Target, a transcriptional regulator from Vibrionaceae: MHCQKPLYQCFFKAQDRFQDKLTQGGFEPDVIQDYIHSTMNLSSFYEPGAMHENTLLCELFLRRLYFDMLDAIQDPVRSRIFRRVCLDSIHTPLLCLKRFYYHWDDGDIRFLQLQQQLQRIQAPLD

Starting nanobody, numbered sequentially along its chain: QVQLVESGGGLVQAEGSLRLSCLVSGDFENFLALGWYRQAPGKQREFVARILAPGLIEYADSVRGRFTISKDNSKKTLYLQMGSLQPEDTAVYYCRLELARDYWGQGTQVTVSS

Predicted structure:
């Protein structure tokens, strides 16, 4: 059993709550914040320069959160309030991904691709 | 391109055993989770077992002690050894790989007759 077990337990509990559309009878802002917080804790365990550095896993956790939130913003099954809070909160994982990608020579290109995906849904042309 | 191909399903008598396989054509060592889900007719897809990134293993309560999840990194294959099978285990079994997005196999049918 590894020292990261509590981080994984918190992450997957938060992810399961975020993905569970059946029990969302009302708005639960803690669901979104718990998912962001658990992801940041787990990804920072693996970040560049950390004792347990694994940059592939660090990137994977941050991208998973970002895409889950991006999908939720666009999901008509989700409530308007839930989607709005995701939209207001998605800058947090996006900033984490910016800091991550700027360790690499081509990081600005990789980050721009993620930023452009969000811009397409934030800027309705009509 | 990530592809998941399940195999090993079939018809088996109650109390029997089956071993399911899932061949993964993707990152087999750096994943968030890799596991099995099942869906019986008219029911929602439910969690069965999964391997988490640090090697932690979780089982649904309904299969704990009867099913064993494992993987072979050299063959890029996830396994589910199912023992003491009961008719309520009848379902389509799906392999799931969690990366930045979810990837699902097409499923393999398991039918447990009484």
């Amino acid at each position: 059993m590894h020292c990261q077990k509590p981080l994984y337990q918190c992450f997957f509990k938060a992810q399961d709550r975020f993905q569970d559309k059946l029990t969302q009878g009302g708005f639960e802002p803690d669901v979104i914040q718990d998912y962001i917080h658990s992801t940041m804790n787990l990804s920072s365990f693996y970040e560049p320069g950390a004792m347990h550095e694994n940059t592939l896993l660090c990137e994977l956790f941050l991208r998973r959160l970002y895409f889950d939130m991006l999908d939720a913003i666009q999901d008509p099954v989700r409530s308007r309030i839930f989607r709005r809070v995701c939209l207001d909160s998605i800058h947090t994982p996006l900033l984490c991904l910016k800091r991550f990608y700027y360790h690499w020579d081509d990081g600005d290109i990789r980050f721009l691709q993620l930023q452009q995906q969000l811009q397409r849904i934030q800027a309705p042309l009509d | 391109q990530v592809q998941l191909v399940e195999s090993g399903g079939g018809l088996v008598q109650a109390e029997g055993s089956l071993r399911l396989s899932c061949l993964v054509s993707g990152d087999f060592e750096n994943f968030l989770a890799l596991g099995w889900y099942r869906q019986a007719p008219g029911k929602q897809r439910e969690f069965v077992a999964r391997i988490l990134a640090p090697g932690l293993i979780e089982y649904a309560d309904s299969v704990r002690g009867r099913f064993t999840i494992s993987k072979d990194n050299s063959k890029k294959t996830l396994y589910l050894q199912m023992g003491s099978l009961q008719p309520e285990d009848t379902a389509v079994y799906y392999c799931r790989l969690e990366l930045a997005r979810d990837y699902w196999g097409q499923g393999t049918q398991v039918t447990v007759s009484s």

The site is largely helical. The binder's CDR2 lies against target Tyr8 and Phe12, CDR1 reaches target Leu60 and Phe61, and CDR3 meets target Arg63, Arg64 and Phe67. All structures and binding effects here are computed, not measured.

P54I/A100D changes binder Pro54, beside target Gln4 and Tyr8, and Ala100, against target Arg63 and Phe67. Might it bind more poorly? No; it is predicted to bind better and becomes the baseline. Both positions keep their neighbours, and Asp100 adds a salt bridge to Arg63. Charge pairing plausibly helps, though Ile54 may contribute too.

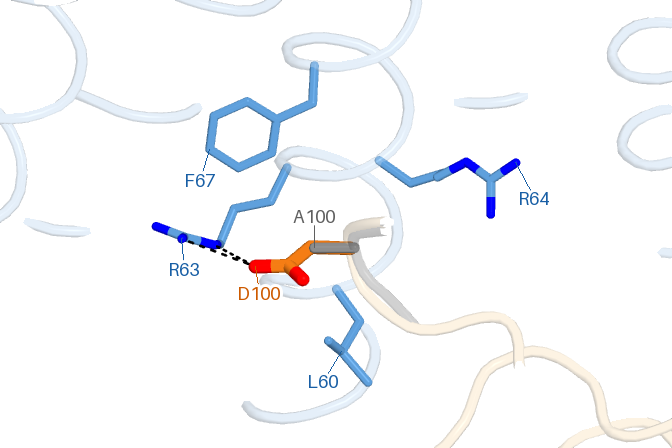
A100D with target Arg63, Arg64 and Phe67; old side chains are gray, new ones orange and target residues blue. Here and below, any dashes link polar atoms that lie close in one sampled model; only those that persist from model to model count as bonds in the text.

N30I/A33R replaces CDR1's Asn30, touching target Leu56, and Ala33, touching target Phe12. Does affinity go up or down? Far down, by prediction. The binder cannot be placed reliably; arginine may crowd Phe12, but either mutation could be responsible.

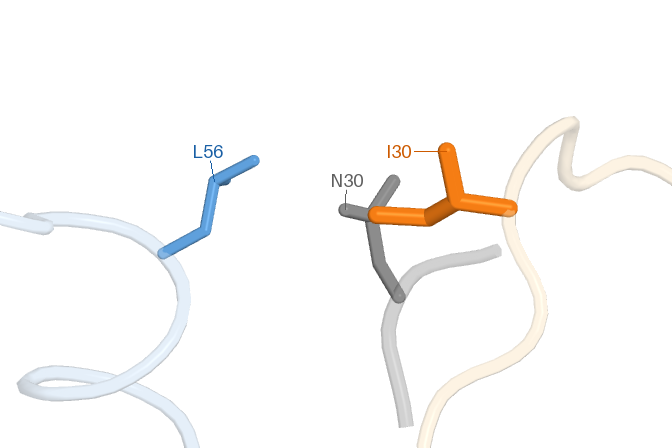
N30I overlaid on the earlier pose, with target Leu56.

D100Y/R101S removes the binder's bridge to target Arg63 and replaces Arg101, which leans on target Phe67. Is it affinity-enhancing, reducing or neutral? Strongly reducing, in the model. Tyr100 touches target Leu60 and Arg63, while Ser101 only grazes Arg64. Losing both the bridge and Phe67 probably matters.

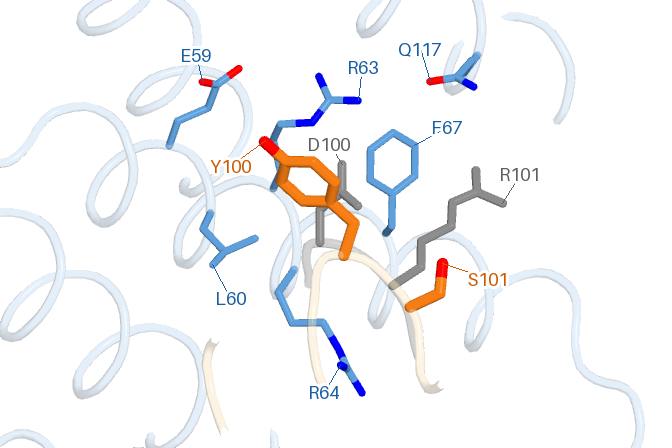
D100Y/R101S with target Leu60, Arg63, Arg64 and Phe67.

A33E/D100A puts an acid at binder Ala33, beside target Phe12, and removes the one paired with target Arg63. Gain, loss or wash? A predicted wash, so the baseline stands. Glu33 finds no lasting partner and Ala100 lacks the bridge, but binder Leu32 gains target Phe11 and Phe12, perhaps compensating.

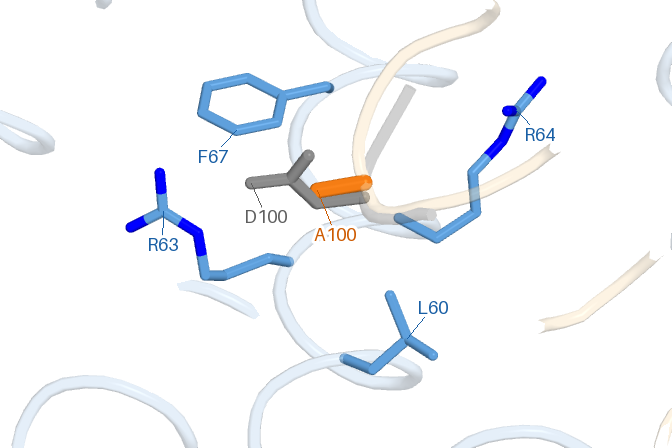
D100A with target Arg63 and Phe67.

F31W/D100N enlarges binder Phe31, which skims target Leu57 and Leu60, and neutralises Asp100, the partner of target Arg63. How does complex formation respond? It is predicted to be strongly disfavoured. Trp31 makes no consistent contact, Asn100 only brushes target Arg64, and binder Arg101 leaves target Phe67. Lost charge or added bulk may unsettle the loops.

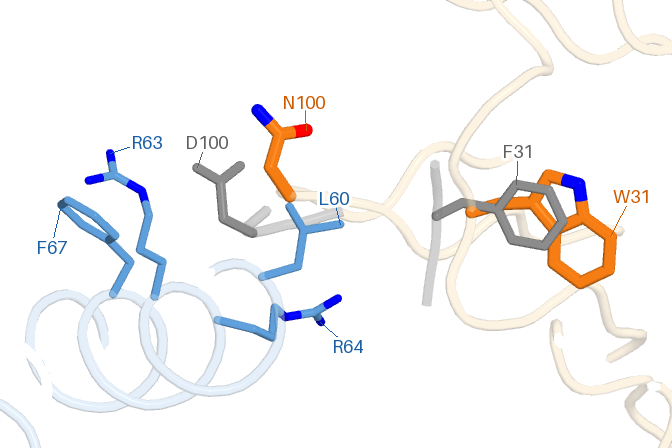
F31W/D100N with target Leu60, Arg63, Arg64 and Phe67.

E98Q/L99T alters binder Glu98, hydrogen-bonded to target Gln15 and salt-bridged to Arg64, and Leu99, which skirts target Leu60 and Arg64. What happens to affinity? Predicted affinity rises, making this the baseline. Gln98 hydrogen-bonds to both Gln15 and Arg64, so a charge seems unnecessary there. Thr99 remains peripheral, where a polar group may suit, though the two effects cannot be separated.

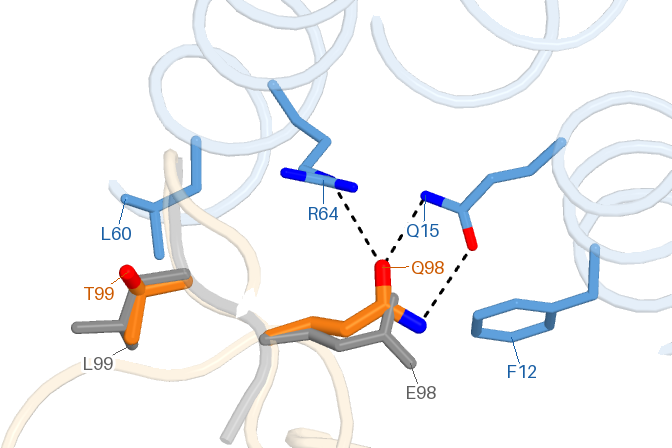
E98Q/L99T with target Gln15, Leu60 and Arg64.

T99I swaps a hydroxyl for hydrocarbon where the binder just grazes target Leu60 and Arg64. Might binding be poorer? Yes, poorer binding is expected. Ile99 gets no closer, and binder Gln98 loses its hydrogen bond to Arg64. A hydrophobic group probably earns little when it stays unburied.

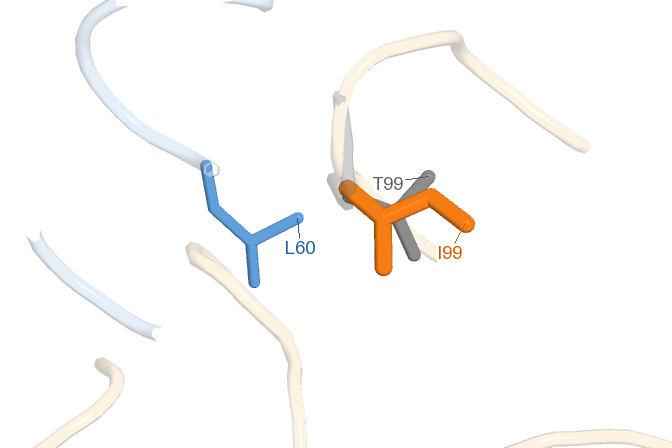
T99I with target Leu60.

I54K puts a charge in CDR2, where Ile54 rests against target Gln4 and Tyr8. Does that push affinity up or down? Down, the model says. Lys54 leaves both for target Leu57, suggesting that Tyr8's ring is better served by a nonpolar neighbour.

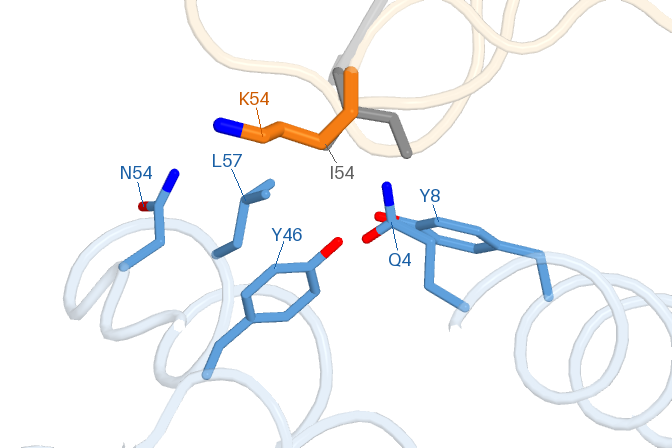
I54K with target Gln4, Tyr8 and Leu57.

L56W/D100G enlarges binder Leu56, next to target His2, and strips Asp100 of the side chain meeting target Leu60, Arg63 and Phe67. Enhancing, reducing or neutral? Predicted neutral, and it is not kept. Trp56 spreads across target His2, Gln4 and Lys5, while Gly100 hydrogen-bonds to Arg64 through its backbone. These contacts may offset the lost bridge.

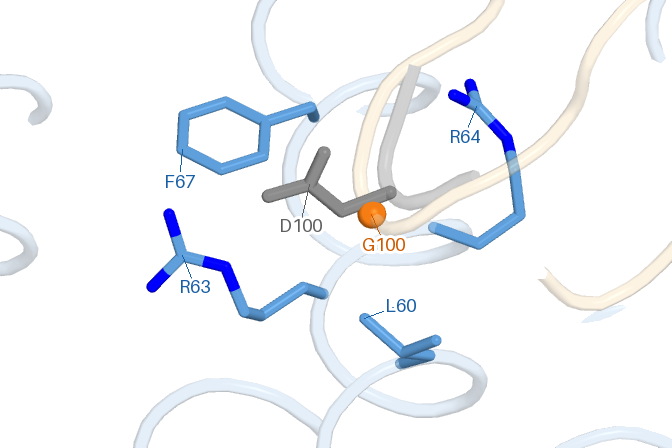
D100G with target Arg63, Arg64 and Phe67.

L52K/R101S replaces binder Leu52, against target Tyr8 and Phe12, and Arg101, against target Phe67. Gain, loss or wash? A large predicted loss. No dependable binding arrangement emerges, perhaps because contacts with aromatic rings are disturbed at both ends of the site.

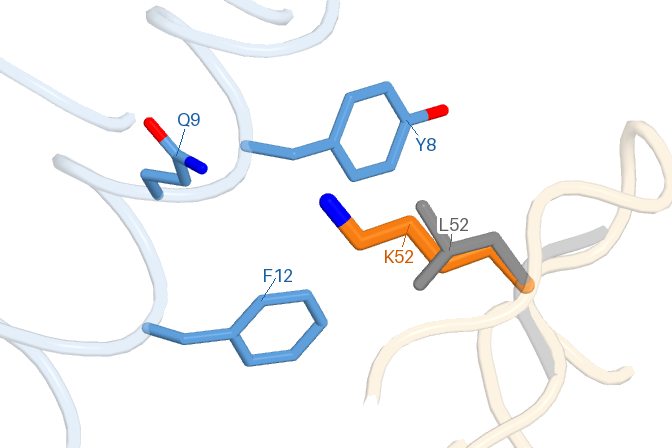
L52K overlaid on the earlier pose, with target Tyr8 and Phe12.

L56I shifts the branch point of the binder side chain touching target His2. What is the effect on complex formation? It is predicted to be essentially unaffected, and leucine stays. Ile56 touches the same histidine, so this edge seems tolerant of shape.

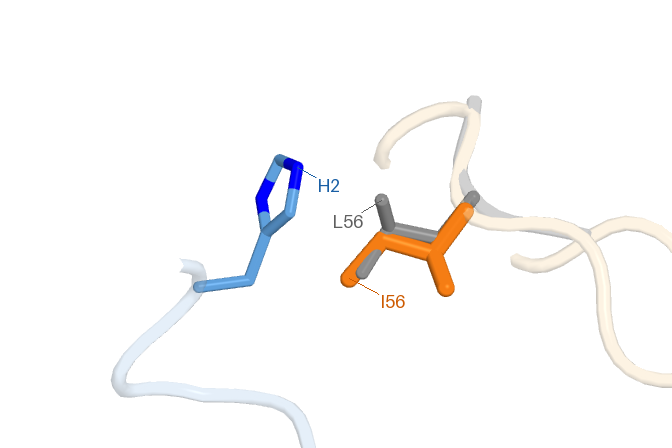
L56I with target His2.

I54F/R96Y brings rings to binder Ile54, beside target Gln4 and Tyr8, and Arg96, which hydrogen-bonds to target Gln19 near like-charged Arg64. What does this do to affinity? It lowers predicted affinity sharply. The binder docks differently, with Phe54 near target Ile36 and His37, and Tyr96 brushing target Arg99. One or both rings may fit the original site poorly.

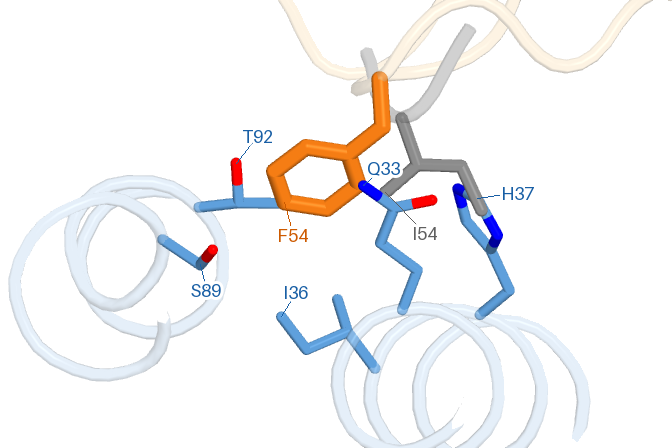
I54F with target Gln33, Ile36 and His37, the old binder overlaid on the new pose.

R50N/L52G shrinks binder Arg50, against target Phe12, and Leu52, against target Tyr8 and Phe12. Should we expect poorer binding? Yes, far poorer in the prediction. The model finds no convincing placement, probably because the mutations remove much of the cover over those rings.

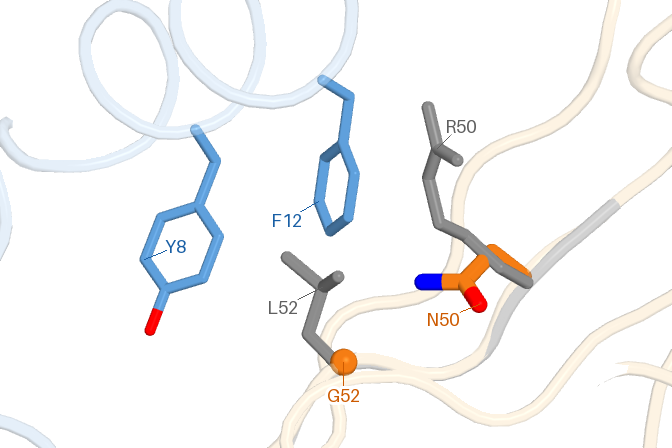
R50N/L52G overlaid on the earlier pose, with target Tyr8 and Phe12.

I54V/D100A trims binder Ile54, touching target Gln4 and Tyr8, and Asp100, paired with target Arg63. Up or down? Affinity is predicted to fall. Val54 reaches only Tyr8, and Ala100 still touches Arg63 and Phe67 but loses the bridge and target Leu60. Since Ala100 was tolerated alongside Glu33, the shorter valine may share the cost.

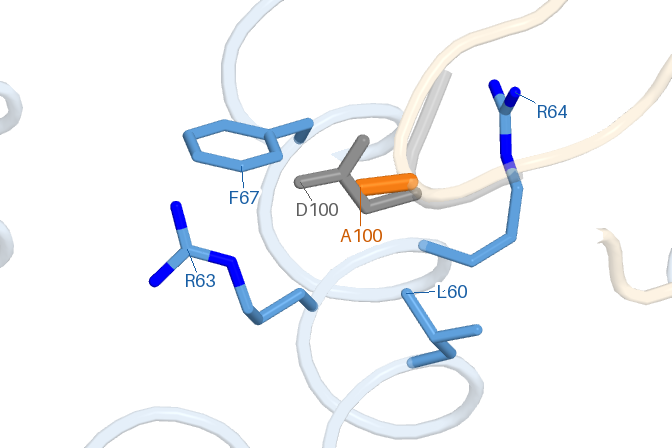
D100A with target Leu60, Arg63 and Phe67.

N30G removes the CDR1 side chain resting on target Leu56. Is it enhancing, reducing or neutral? Enhancing, by prediction, and it becomes the baseline. Gly30 only skims target Leu56 and Leu60, but binder Asp100 and Arg101 gain backbone hydrogen bonds to target Arg64. Glycine's small size or flexibility may let the loops settle better.

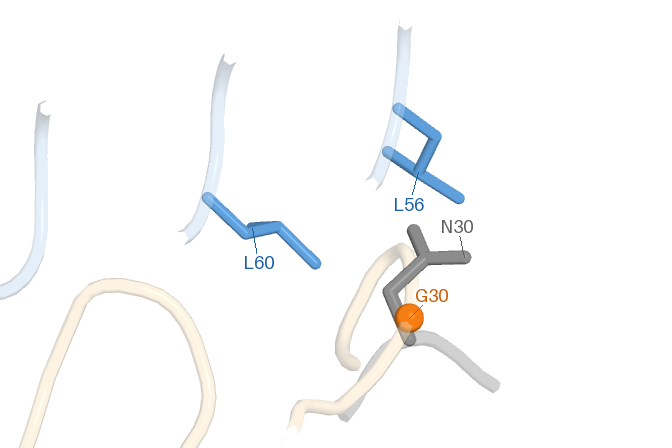
N30G with target Leu56 and Leu60.

R96N/Q98K changes binder Arg96 and Gln98, hydrogen-bonded to target Gln19 and Gln15 respectively. Gain, loss or wash? A computed wash, leaving the baseline in place. Asn96 disengages, and Lys98 lies against target Phe12, near like-charged Arg64. A new salt bridge from binder Asp102 to Arg64 may balance the lost hydrogen bonds.

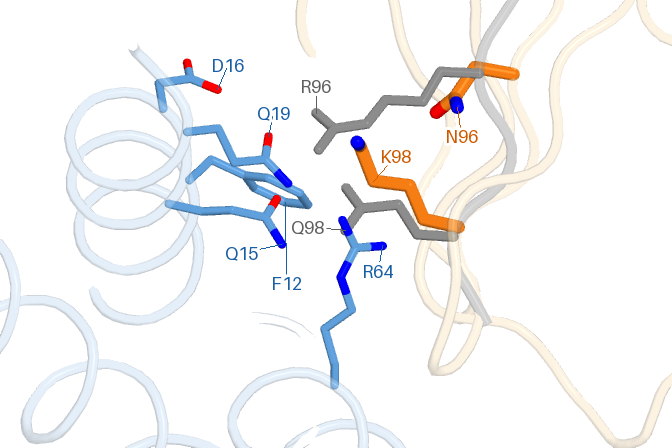
R96N/Q98K with target Phe12, Gln15, Gln19 and Arg64.

L52F/D100T enlarges binder Leu52, against target Tyr8 and Phe12, and replaces Asp100, which engages target Leu60, Arg63, Arg64 and Phe67. How does complex formation fare? It is predicted to be disfavoured. Phe52 keeps both rings, but Thr100 merely touches Arg63 and binder Arg101 loses Phe67. That points toward position 100, without clearing Phe52.

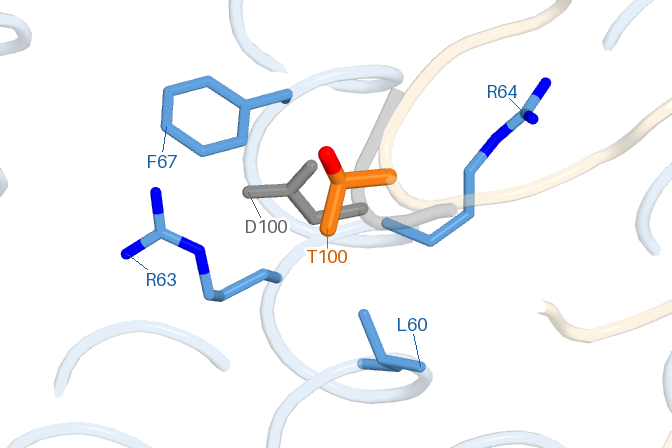
D100T with target Leu60, Arg63, Arg64 and Phe67.

G30I/D100S adds bulk at binder Gly30, which skims target Leu56 and Leu60, and removes Asp100's bridge to target Arg63. What becomes of affinity? Predicted affinity drops steeply. Ile30 meets Leu60, but Ser100 only brushes Leu60 and Arg64, and binder Arg101 again leaves target Phe67. A crowded CDR1 and a loosened CDR3 could both contribute.

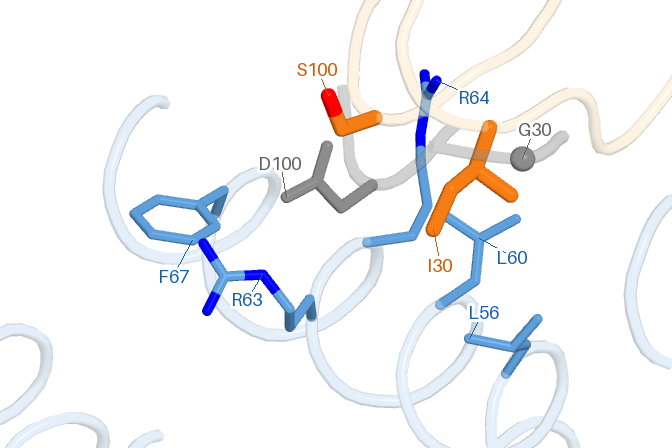
G30I/D100S with target Leu56, Leu60, Arg63 and Phe67.

The best design overall carries N30G/P54I/E98Q/L99T/A100D. It is predicted to bind far better than the starting nanobody, with a confidently modelled interface.

Final sequence: QVQLVESGGGLVQAEGSLRLSCLVSGDFEGFLALGWYRQAPGKQREFVARILAIGLIEYADSVRGRFTISKDNSKKTLYLQMGSLQPEDTAVYYCRLQTDRDYWGQGTQVTVSS

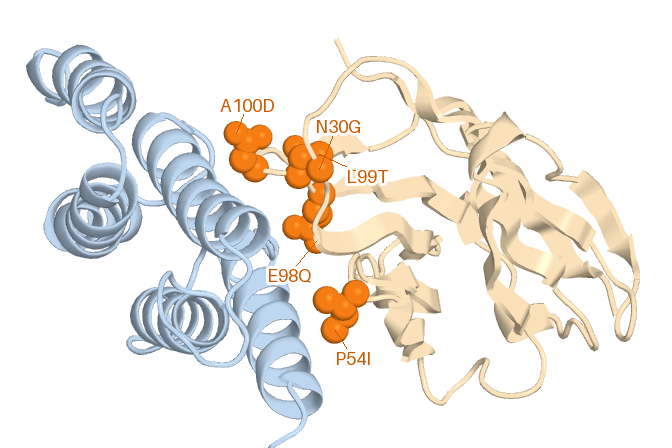
The final complex, with the target pale blue, the binder pale orange and side chains differing from the start as orange spheres.

The predictions favour a binder that covers target Tyr8 and Phe12 with nonpolar surface, here from Ala33, Leu52 and Ile54 together with Arg50, while binder Leu32 meets target Leu60, Phe61 and Arg64. In CDR3 they favour Asp100 paired with target Arg63 and Arg101 against target Phe67, both hydrogen-bonding to Arg64 through the backbone. Asp100 is never tested alone, however, and alanine or glycine passes in some combinations. Glycine suits binder position 30, and small, polar threonine suits 99. Binder Arg96 and Gln98 supply hydrogen bonds to target Gln19 and Gln15 but appear replaceable, as does binder Leu56.

The clearest things to avoid in the binder are lysine at 54 and isoleucine at 99. Paired mutations also caution against isoleucine at 30, serine at 101, lysine or glycine at 52, and tyrosine or neutral polar side chains at 100.